How does a small helical protein settle against a surface where acids and bases sit side by side, mixed in with aromatic rings? A charge that pairs with one neighbor may repel the next, and covering the rings may cut polar groups off from water. This is the problem posed by our site on a YagK/YfjJ domain-containing protein from Gammaproteobacteria.

Here is the target: MIKSSCINLNNQQLDINVTAKQGCYVEILEQTKSQLDAMLSHHSRVIVIRLDLHVNHYEDKNTLLSKFIRKLRKRLCRQYDLKRVGFIWVREIEKAKQQHYHLAIMLNANKVSHPANVYSLIDDIWMGWGQPKPFRPEYGYYKLTRTDTETYQEAFMRLSYMAKQRGKGYKAKQANDFSASRLKPP

And here is the starting minibinder, 65 residues long: NTEGERELELEHLREHVAFASWRAARRTGSAELIAVYNEAMALIDARVLTKEELDGYARETARLA

Predicted structure:
């Protein structure tokens, strides 16, 4: 758990979404950076797309989300001729008592120039399973390059909200509180 | 679930205000926007802001940016 307003990861200082009362899980921040950097190592331009998924019914496990990630990855790879898809998701439970998910998708921006069709595909899959319409936040996507450190910082700050302590708990030993793609540099 | 839907709406708005105020403060370096960001973050963390108050911070951030 980190409670400082910034973190140093691989000699890069990054601002993160931390307050006096709410820190961030370091493992989630590390996996976020690892997958962003792995994607940038493969592709000179990467689009990061943020969204939230809500469910009609509570489950102890993340079975529906795991199935969704597998289906989405398959559909994106076919539609855009992609070799890889980066992702990270976190599970949170608030006063609503049903889990919800923050999700970030990372794609080759040389093949995916705008998130609109990605969001539409996500809606088709998730709502096609009878689930509520996914939420698309403002400032919901970022086009990263290997040299634009300010856009990287903004994306990382946005994604660091996913690592916050609130809504996550040790009761999640029955289910993971987060998962990420396991992409490696070439 | 109406209470669940309202709580999710509040959480979305908290996330938005936190990021938008940080971004505005960072891009401008404005003392006013830095003050807005710091105030909003403390109150968001305490979870004491209503929807109307969160909307107010979003509008003030946009006006000052």
């Amino acid at each position: 758990m980190i409670k400082s307003s910034c973190i140093n990861l691989n000699n890069q200082q990054l601002d993160i979404n931390v307050t006096a009362k709410q820190g961030c899980y370091v493992e989630i921040l590390e996996q976020t950076k690892s997958q962003l950097d792995a994607m940038l190592s493969h592709h000179s331009r990467v689009i990061v797309i943020r969204l939230d998924l809500h469910v009609n019914h509570y489950e102890d496990k993340n079975t529906l989300l795991s199935k969704f990630i597998r289906k989405l990855r398959k559909r994106l790879c076919r539609q855009y001729d992609l070799k890889r898809v980066g992702f990270i998701w976190v599970r949170e439970i608030e006063k609503a008592k049903q889990q919800h998910y923050h999700l970030a998708i990372m794609l080759n921006a040389n093949k995916v120039s705008h998130p609109a069709n990605v969001y539409s595909l996500i809606d088709d899959i998730w709502m096609g399973w009878g689930q509520p319409k996914p939420f698309r936040p403002e400032y919901g996507y970022y086009k990263l390059t290997r040299t634009d450190t300010e856009t990287y910082q903004e994306a990382f700050m946005r994604l660091s909200y996913m690592a916050k302590q609130r809504g996550k708990g040790y009761k999640a030993k029955q289910a993971n509180d987060f998962s990420a793609s396991r992409l490696k540099p070439p | 679930n109406t209470e669940g839907e309202r709580e999710l709406e509040l959480e979305h708005l908290r996330e938005h205000v936190a990021f938008a105020s940080w971004r505005a403060a960072r891009r401008t370096g404005s003392a006013e926007l830095i003050a807005v960001y710091n105030e909003a973050m403390a109150l968001i963390d305490a979870r004491v802001l209503t929807k109307e108050e969160l909307d107010g911070y979003a509008r003030e951030t946009a006006r000052l940016a």

Every structure and every verdict on binding here comes from computation, with no experiment behind it.

The binder's first helix makes most of the contacts, with a few more from the second helix and the loop after it. Each trial mutates the best design so far, and we carry mutations forward only when the variant scores above it.

## Trial 1: positions 12 and 45

We begin with H to L at position 12 and D to Y at position 45. The histidine hydrogen-bonds to target D52 and rests on F135, while the aspartate, in the second helix, hydrogen-bonds to target T19 and the backbone of K21.

The variant scores far below the start. It has no reliably predicted placement, so we cannot inspect new contacts. Lost hydrogen bonds at either position could be responsible.

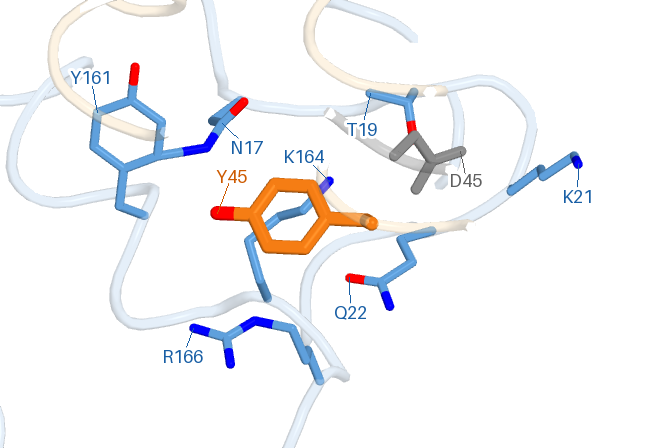
D to Y at position 45 near target T19 and K21, with the old side chain gray, the new one orange and target residues blue. Only one of the repeated predictions is pictured each time, with dashes for its possible hydrogen bonds; the text counts only contacts that most of the models share.

## Trial 2: positions 20 and 23

Next come A to L at position 20 and R to P at position 23. The alanine grazes target Y139; the arginine lies against that ring and forms a salt bridge with target E154.

This pair scores far below the start, with no dependable model of the complex. Proline probably disrupts the first helix, though leucine may contribute.

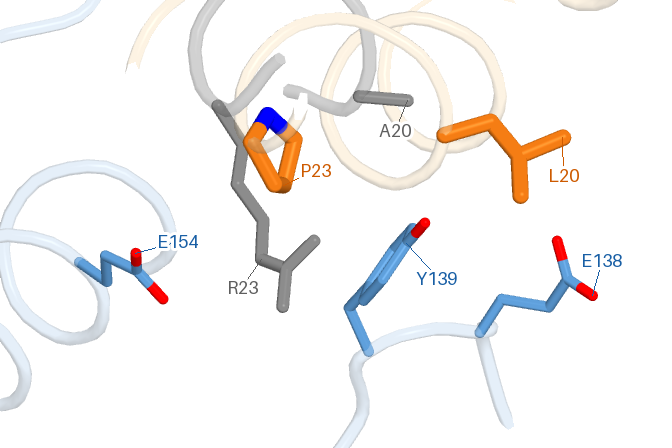
A to L at position 20 and R to P at position 23, laid onto the earlier design's pose beside target Y139 and E154.

## Trial 3: position 19

Now consider F to Y at position 19, where the ring sits among target Y139, Y142, E154, M157 and R158.

Tyrosine scores above the start, and we keep it. The ring retains its neighbors and adds hydrogen bonds to target Y142 and the backbone of E154. The added hydroxyl apparently satisfies polar groups that phenylalanine could only cover.

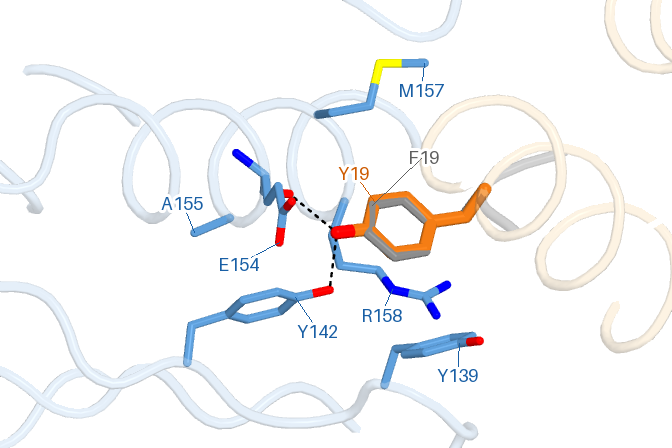
F to Y at position 19 among target Y139, Y142, E154, M157 and R158.

## Trial 4: positions 12 and 47

We try H to R at position 12, beside target D52 and F135, with R to E at position 47. The original loop arginine pairs with target E94 but lies near the positive R166.

The result is about level with the best design so far, so neither mutation stays. Binder E47 trades the E94 salt bridge for one with target R166, while binder R12 keeps F135 but loses the bond to D52. Gains and losses may cancel.

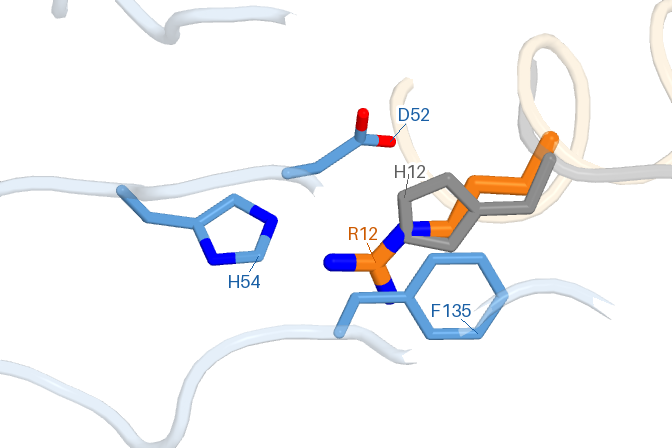
H to R at position 12 beside target D52, H54 and F135.

## Trial 5: positions 4 and 8

Early in the first helix, we make G to N at position 4 and L to M at position 8. Glycine skims target A96, and leucine leans on target H54.

The score hardly moves, and we keep neither. Asparagine meets target A96 and hydrogen-bonds to Q98, while methionine touches target H54 and H100. Extra contacts evidently need not improve a design.

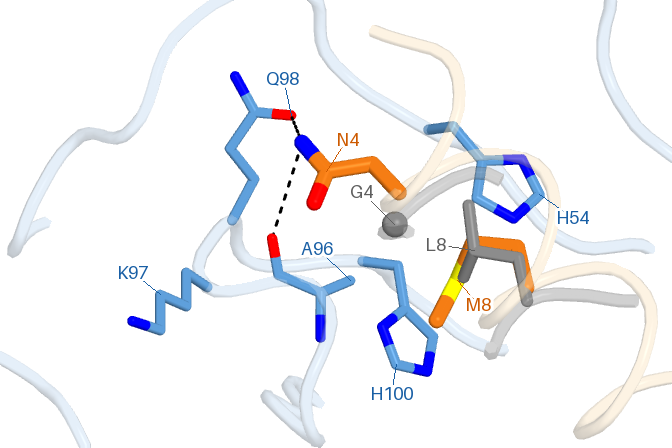
G to N at position 4 and L to M at position 8 near target H54, A96, Q98 and H100.

## Trial 6: positions 19 and 45

Take Y to I at position 19 with D to L at position 45. Tyrosine occupies the pocket by target Y142, and aspartate bonds to target T19 and K21.

Together they score below the best design so far. Isoleucine reaches only target M157 and R158, and leucine rests on target Q22. Both positions lose their hydrogen bonds, a plausible cost that we cannot divide between them.

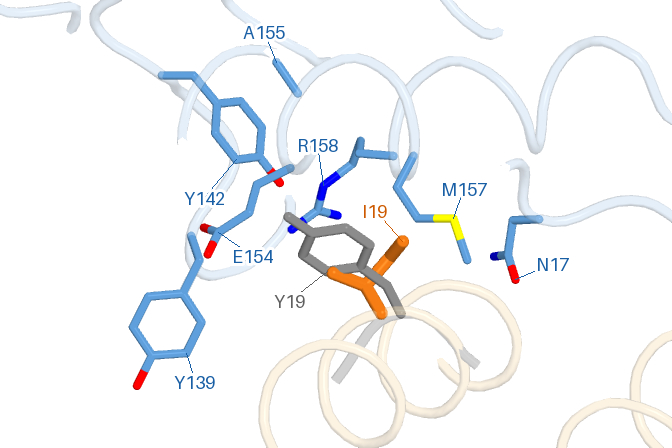
Y to I at position 19 with target Y142, M157 and R158.

## Trial 7: positions 1 and 47

Here we have N to M at position 1 and R to K at position 47. Asparagine brushes target K97, while arginine contacts target E94 and R166.

It is roughly a tie, so the best design so far stands. Methionine finds no lasting partner, and lysine loses the E94 bridge while staying near R166. A new bridge from binder E11 to target R166 may compensate.

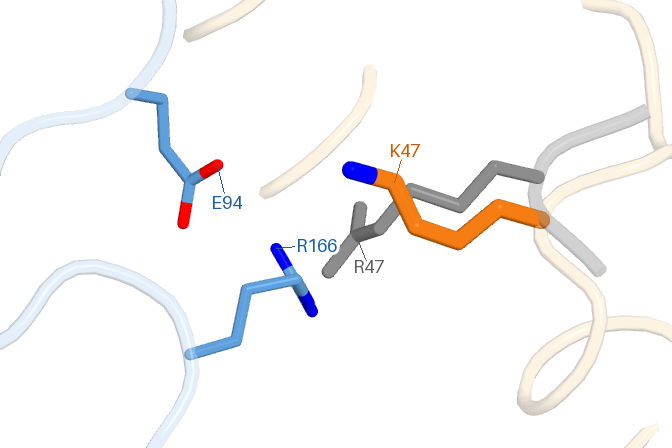
R to K at position 47 near target E94 and R166.

## Trial 8: position 19

What about Y to V at position 19 alone? The tyrosine packs between target Y139, M157 and R158 and bonds to Y142 and E154.

Valine scores far below the best design so far. It touches only target R158, the binder shifts, and binder R23 loses its bridge to target E154. This suggests that the large ring seats the surrounding helix.

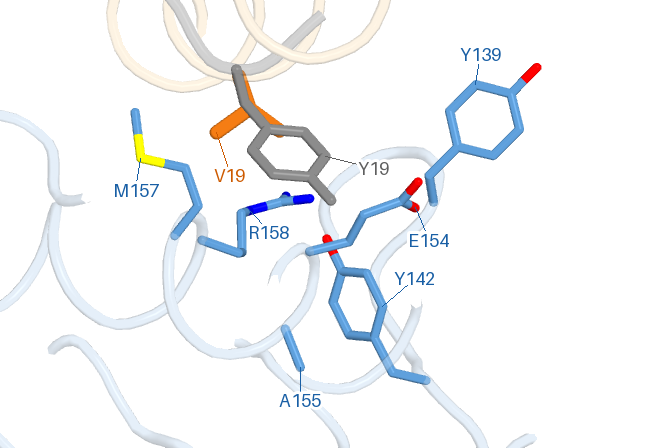
Y to V at position 19 with target Y139, Y142, E154 and R158.

## Trial 9: positions 11 and 15

Two acids change: E to S at position 11 and E to W at position 15. The first sits near the like-charged target E94. The second bridges to target R50 and R158, touches Y161 and lies close to D52.

The score falls far below the best design so far, and the binder's placement becomes uncertain. Tryptophan cannot form those salt bridges and may be too bulky, but serine's share is unknown.

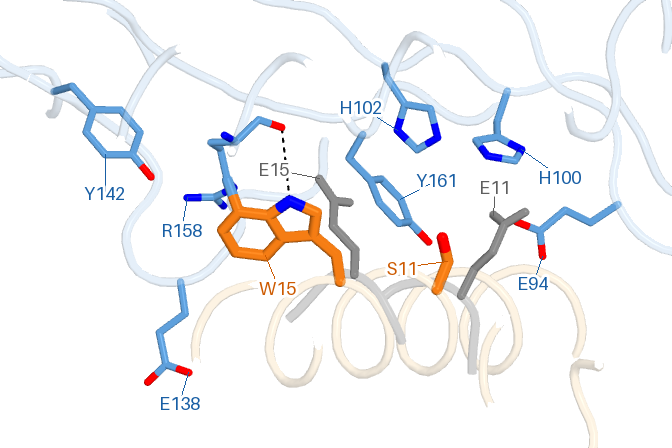
E to S at position 11 and E to W at position 15 near target E94, R158 and Y161.

## Trial 10: position 37

In the second helix we try Y to F at position 37, where tyrosine only just reaches target M157.

The two versions score about the same, and tyrosine stays. Phenylalanine makes no consistent target contact, so the hydroxyl seems to matter little here.

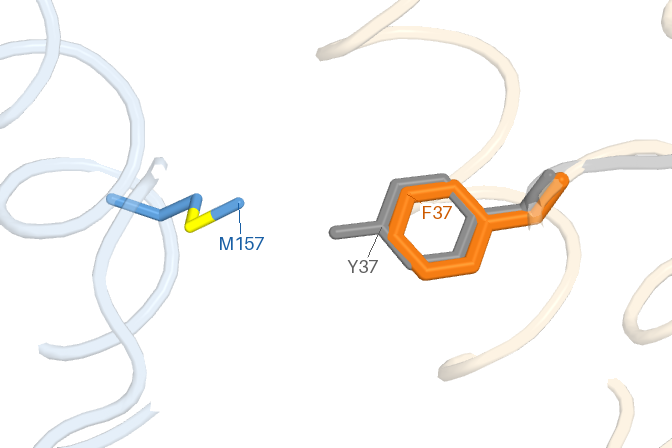
Y to F at position 37 near target M157.

## Trial 11: positions 19 and 46

We pair Y to A at position 19 with A to G at position 46. Tyrosine fills its pocket beside target Y142, while the original alanine grazes target K21.

This variant lands far below the best design so far, without a trustworthy placement. Losing the ring would fit the valine result, although glycine may also loosen the second helix.

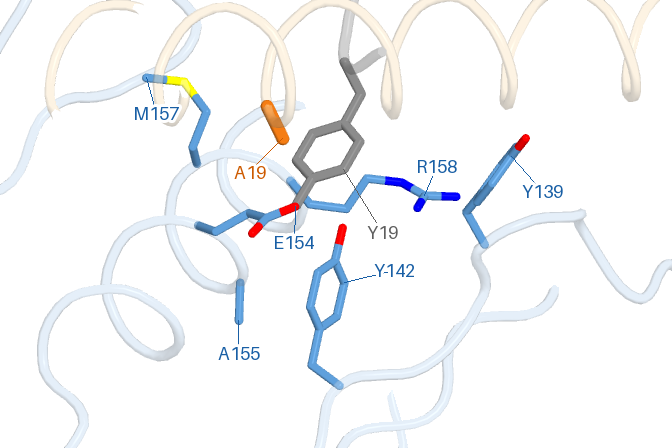
Y to A at position 19 with target Y139, Y142 and M157.

## Trial 12: positions 15 and 37

Now E to D at position 15 accompanies Y to F at position 37. Glutamate bridges target R50 and R158 close to the acidic D52, and tyrosine skims target M157.

The combination scores above the best design so far, and both mutations go forward. Aspartate gives up target R50, keeps R158 and Y161, hydrogen-bonds to N17 and no longer crowds D52. The shorter acid probably eases repulsion. Phenylalanine made no difference alone, but it now lies against target I2 and S4, so the two may cooperate.

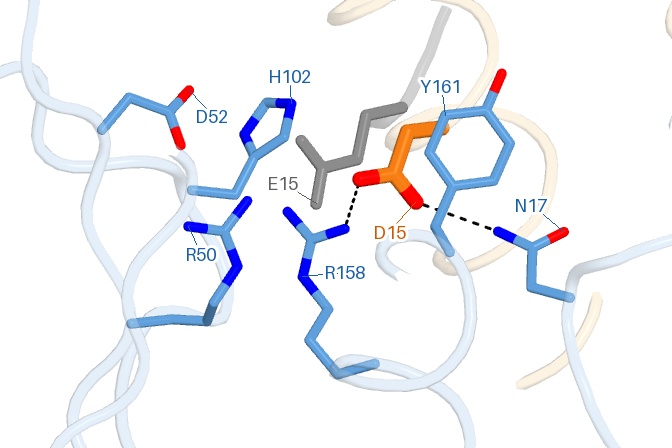
E to D at position 15 among target N17, R50, D52 and R158.

## Trial 13: positions 18 and 22

We make A to T at position 18 and W to G at position 22. Alanine lightly touches target N17. Tryptophan hydrogen-bonds to target D15 and covers Q153, E154 and M157.

The pair scores far below the best design so far, and no convincing complex emerges. Glycine likely costs both broad packing and helix stability, though threonine is not tested separately.

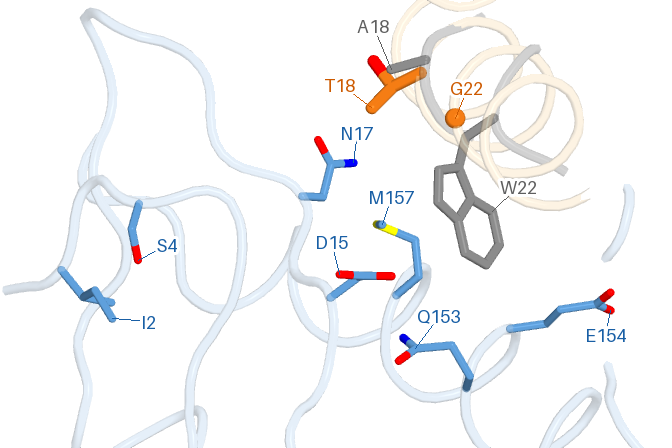
A to T at position 18 and W to G at position 22 near target D15, N17, Q153 and M157.

## Trial 14: positions 12 and 41

This time H to R at position 12 comes with M to K at position 41. Histidine now contacts only target F135, and methionine brushes target N17, T19 and Q22.

These score above the best design so far, and we keep both. Arginine retains F135, bridges to target D52 and hydrogen-bonds to H54. Lysine bonds to the side chain and backbone of target N17. Arginine made no such bridge in trial 4, so perhaps the shorter acid at binder position 15 gives it room. Either mutation could account for the gain.

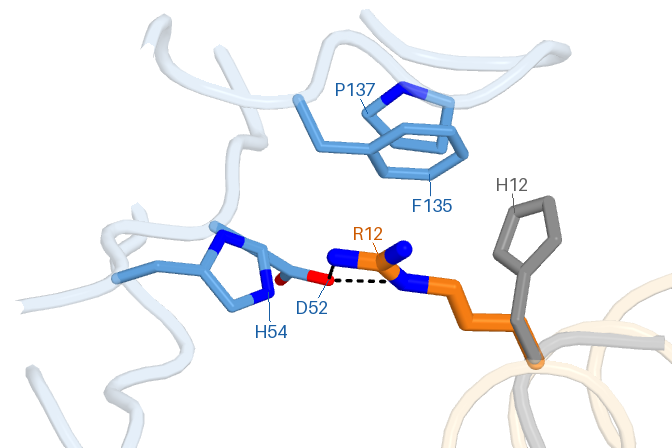
H to R at position 12 with target D52, H54, F135 and P137.

## Trial 15: positions 20 and 23

Consider A to G at position 20 with R to F at position 23. Both original residues rest on target Y139, and arginine pairs with target E154.

The variant scores far below the best design so far. Phenylalanine still touches Y139 and E154 but cannot form the salt bridge, and glycine scarcely reaches Y139. The missing charge, a more flexible helix, or both may explain the drop.

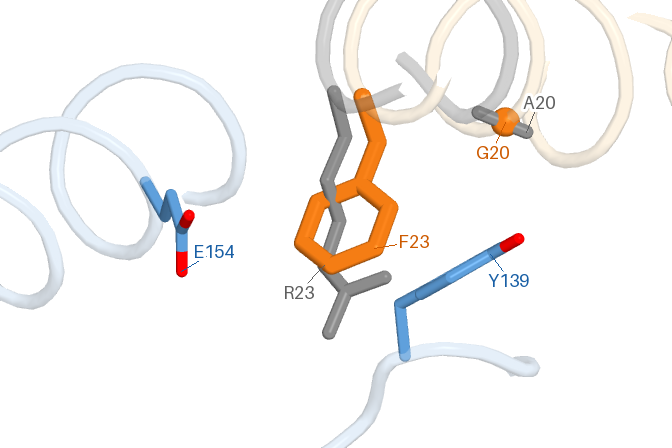
A to G at position 20 and R to F at position 23 beside target Y139 and E154.

## What the predictions favor

The overall best comes from trial 14 and scores far above the start, with a confidently predicted interface: NTEGERELELERLRDHVAYASWRAARRTGSAELIAVFNEAKALIDARVLTKEELDGYARETARLA

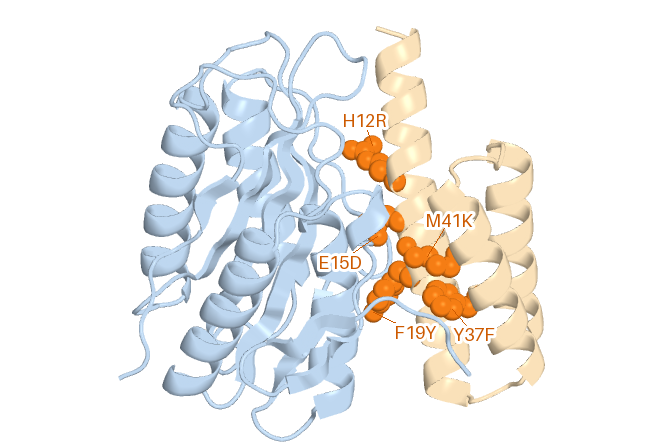
The final complex, with the target pale blue, the binder pale orange and side chains that differ from the start as orange spheres.

This binder carries the new residues R12, D15, Y19, F37 and K41. The clearest preference is for tyrosine at position 19, combining ring packing with hydrogen bonds. On evidence from paired mutations, the predictions also favor a broad tryptophan at 22, a short acid at 15 facing target R158, and arginines at 12 and 23 facing target D52 and E154. In the second helix, lysine at 41 supplies hydrogen bonds and phenylalanine at 37 adds packing, while the mutations tried at 1, 4, 8 and 47 change little.

The predictions argue against smaller aliphatic residues at 19 and, less directly, against glycine or proline in the middle of the first helix and hydrophobic replacements at 12, 15, 23 or 45. They favor an intact helix with aromatic rings at its center, flanked by charges of the right sign and reach.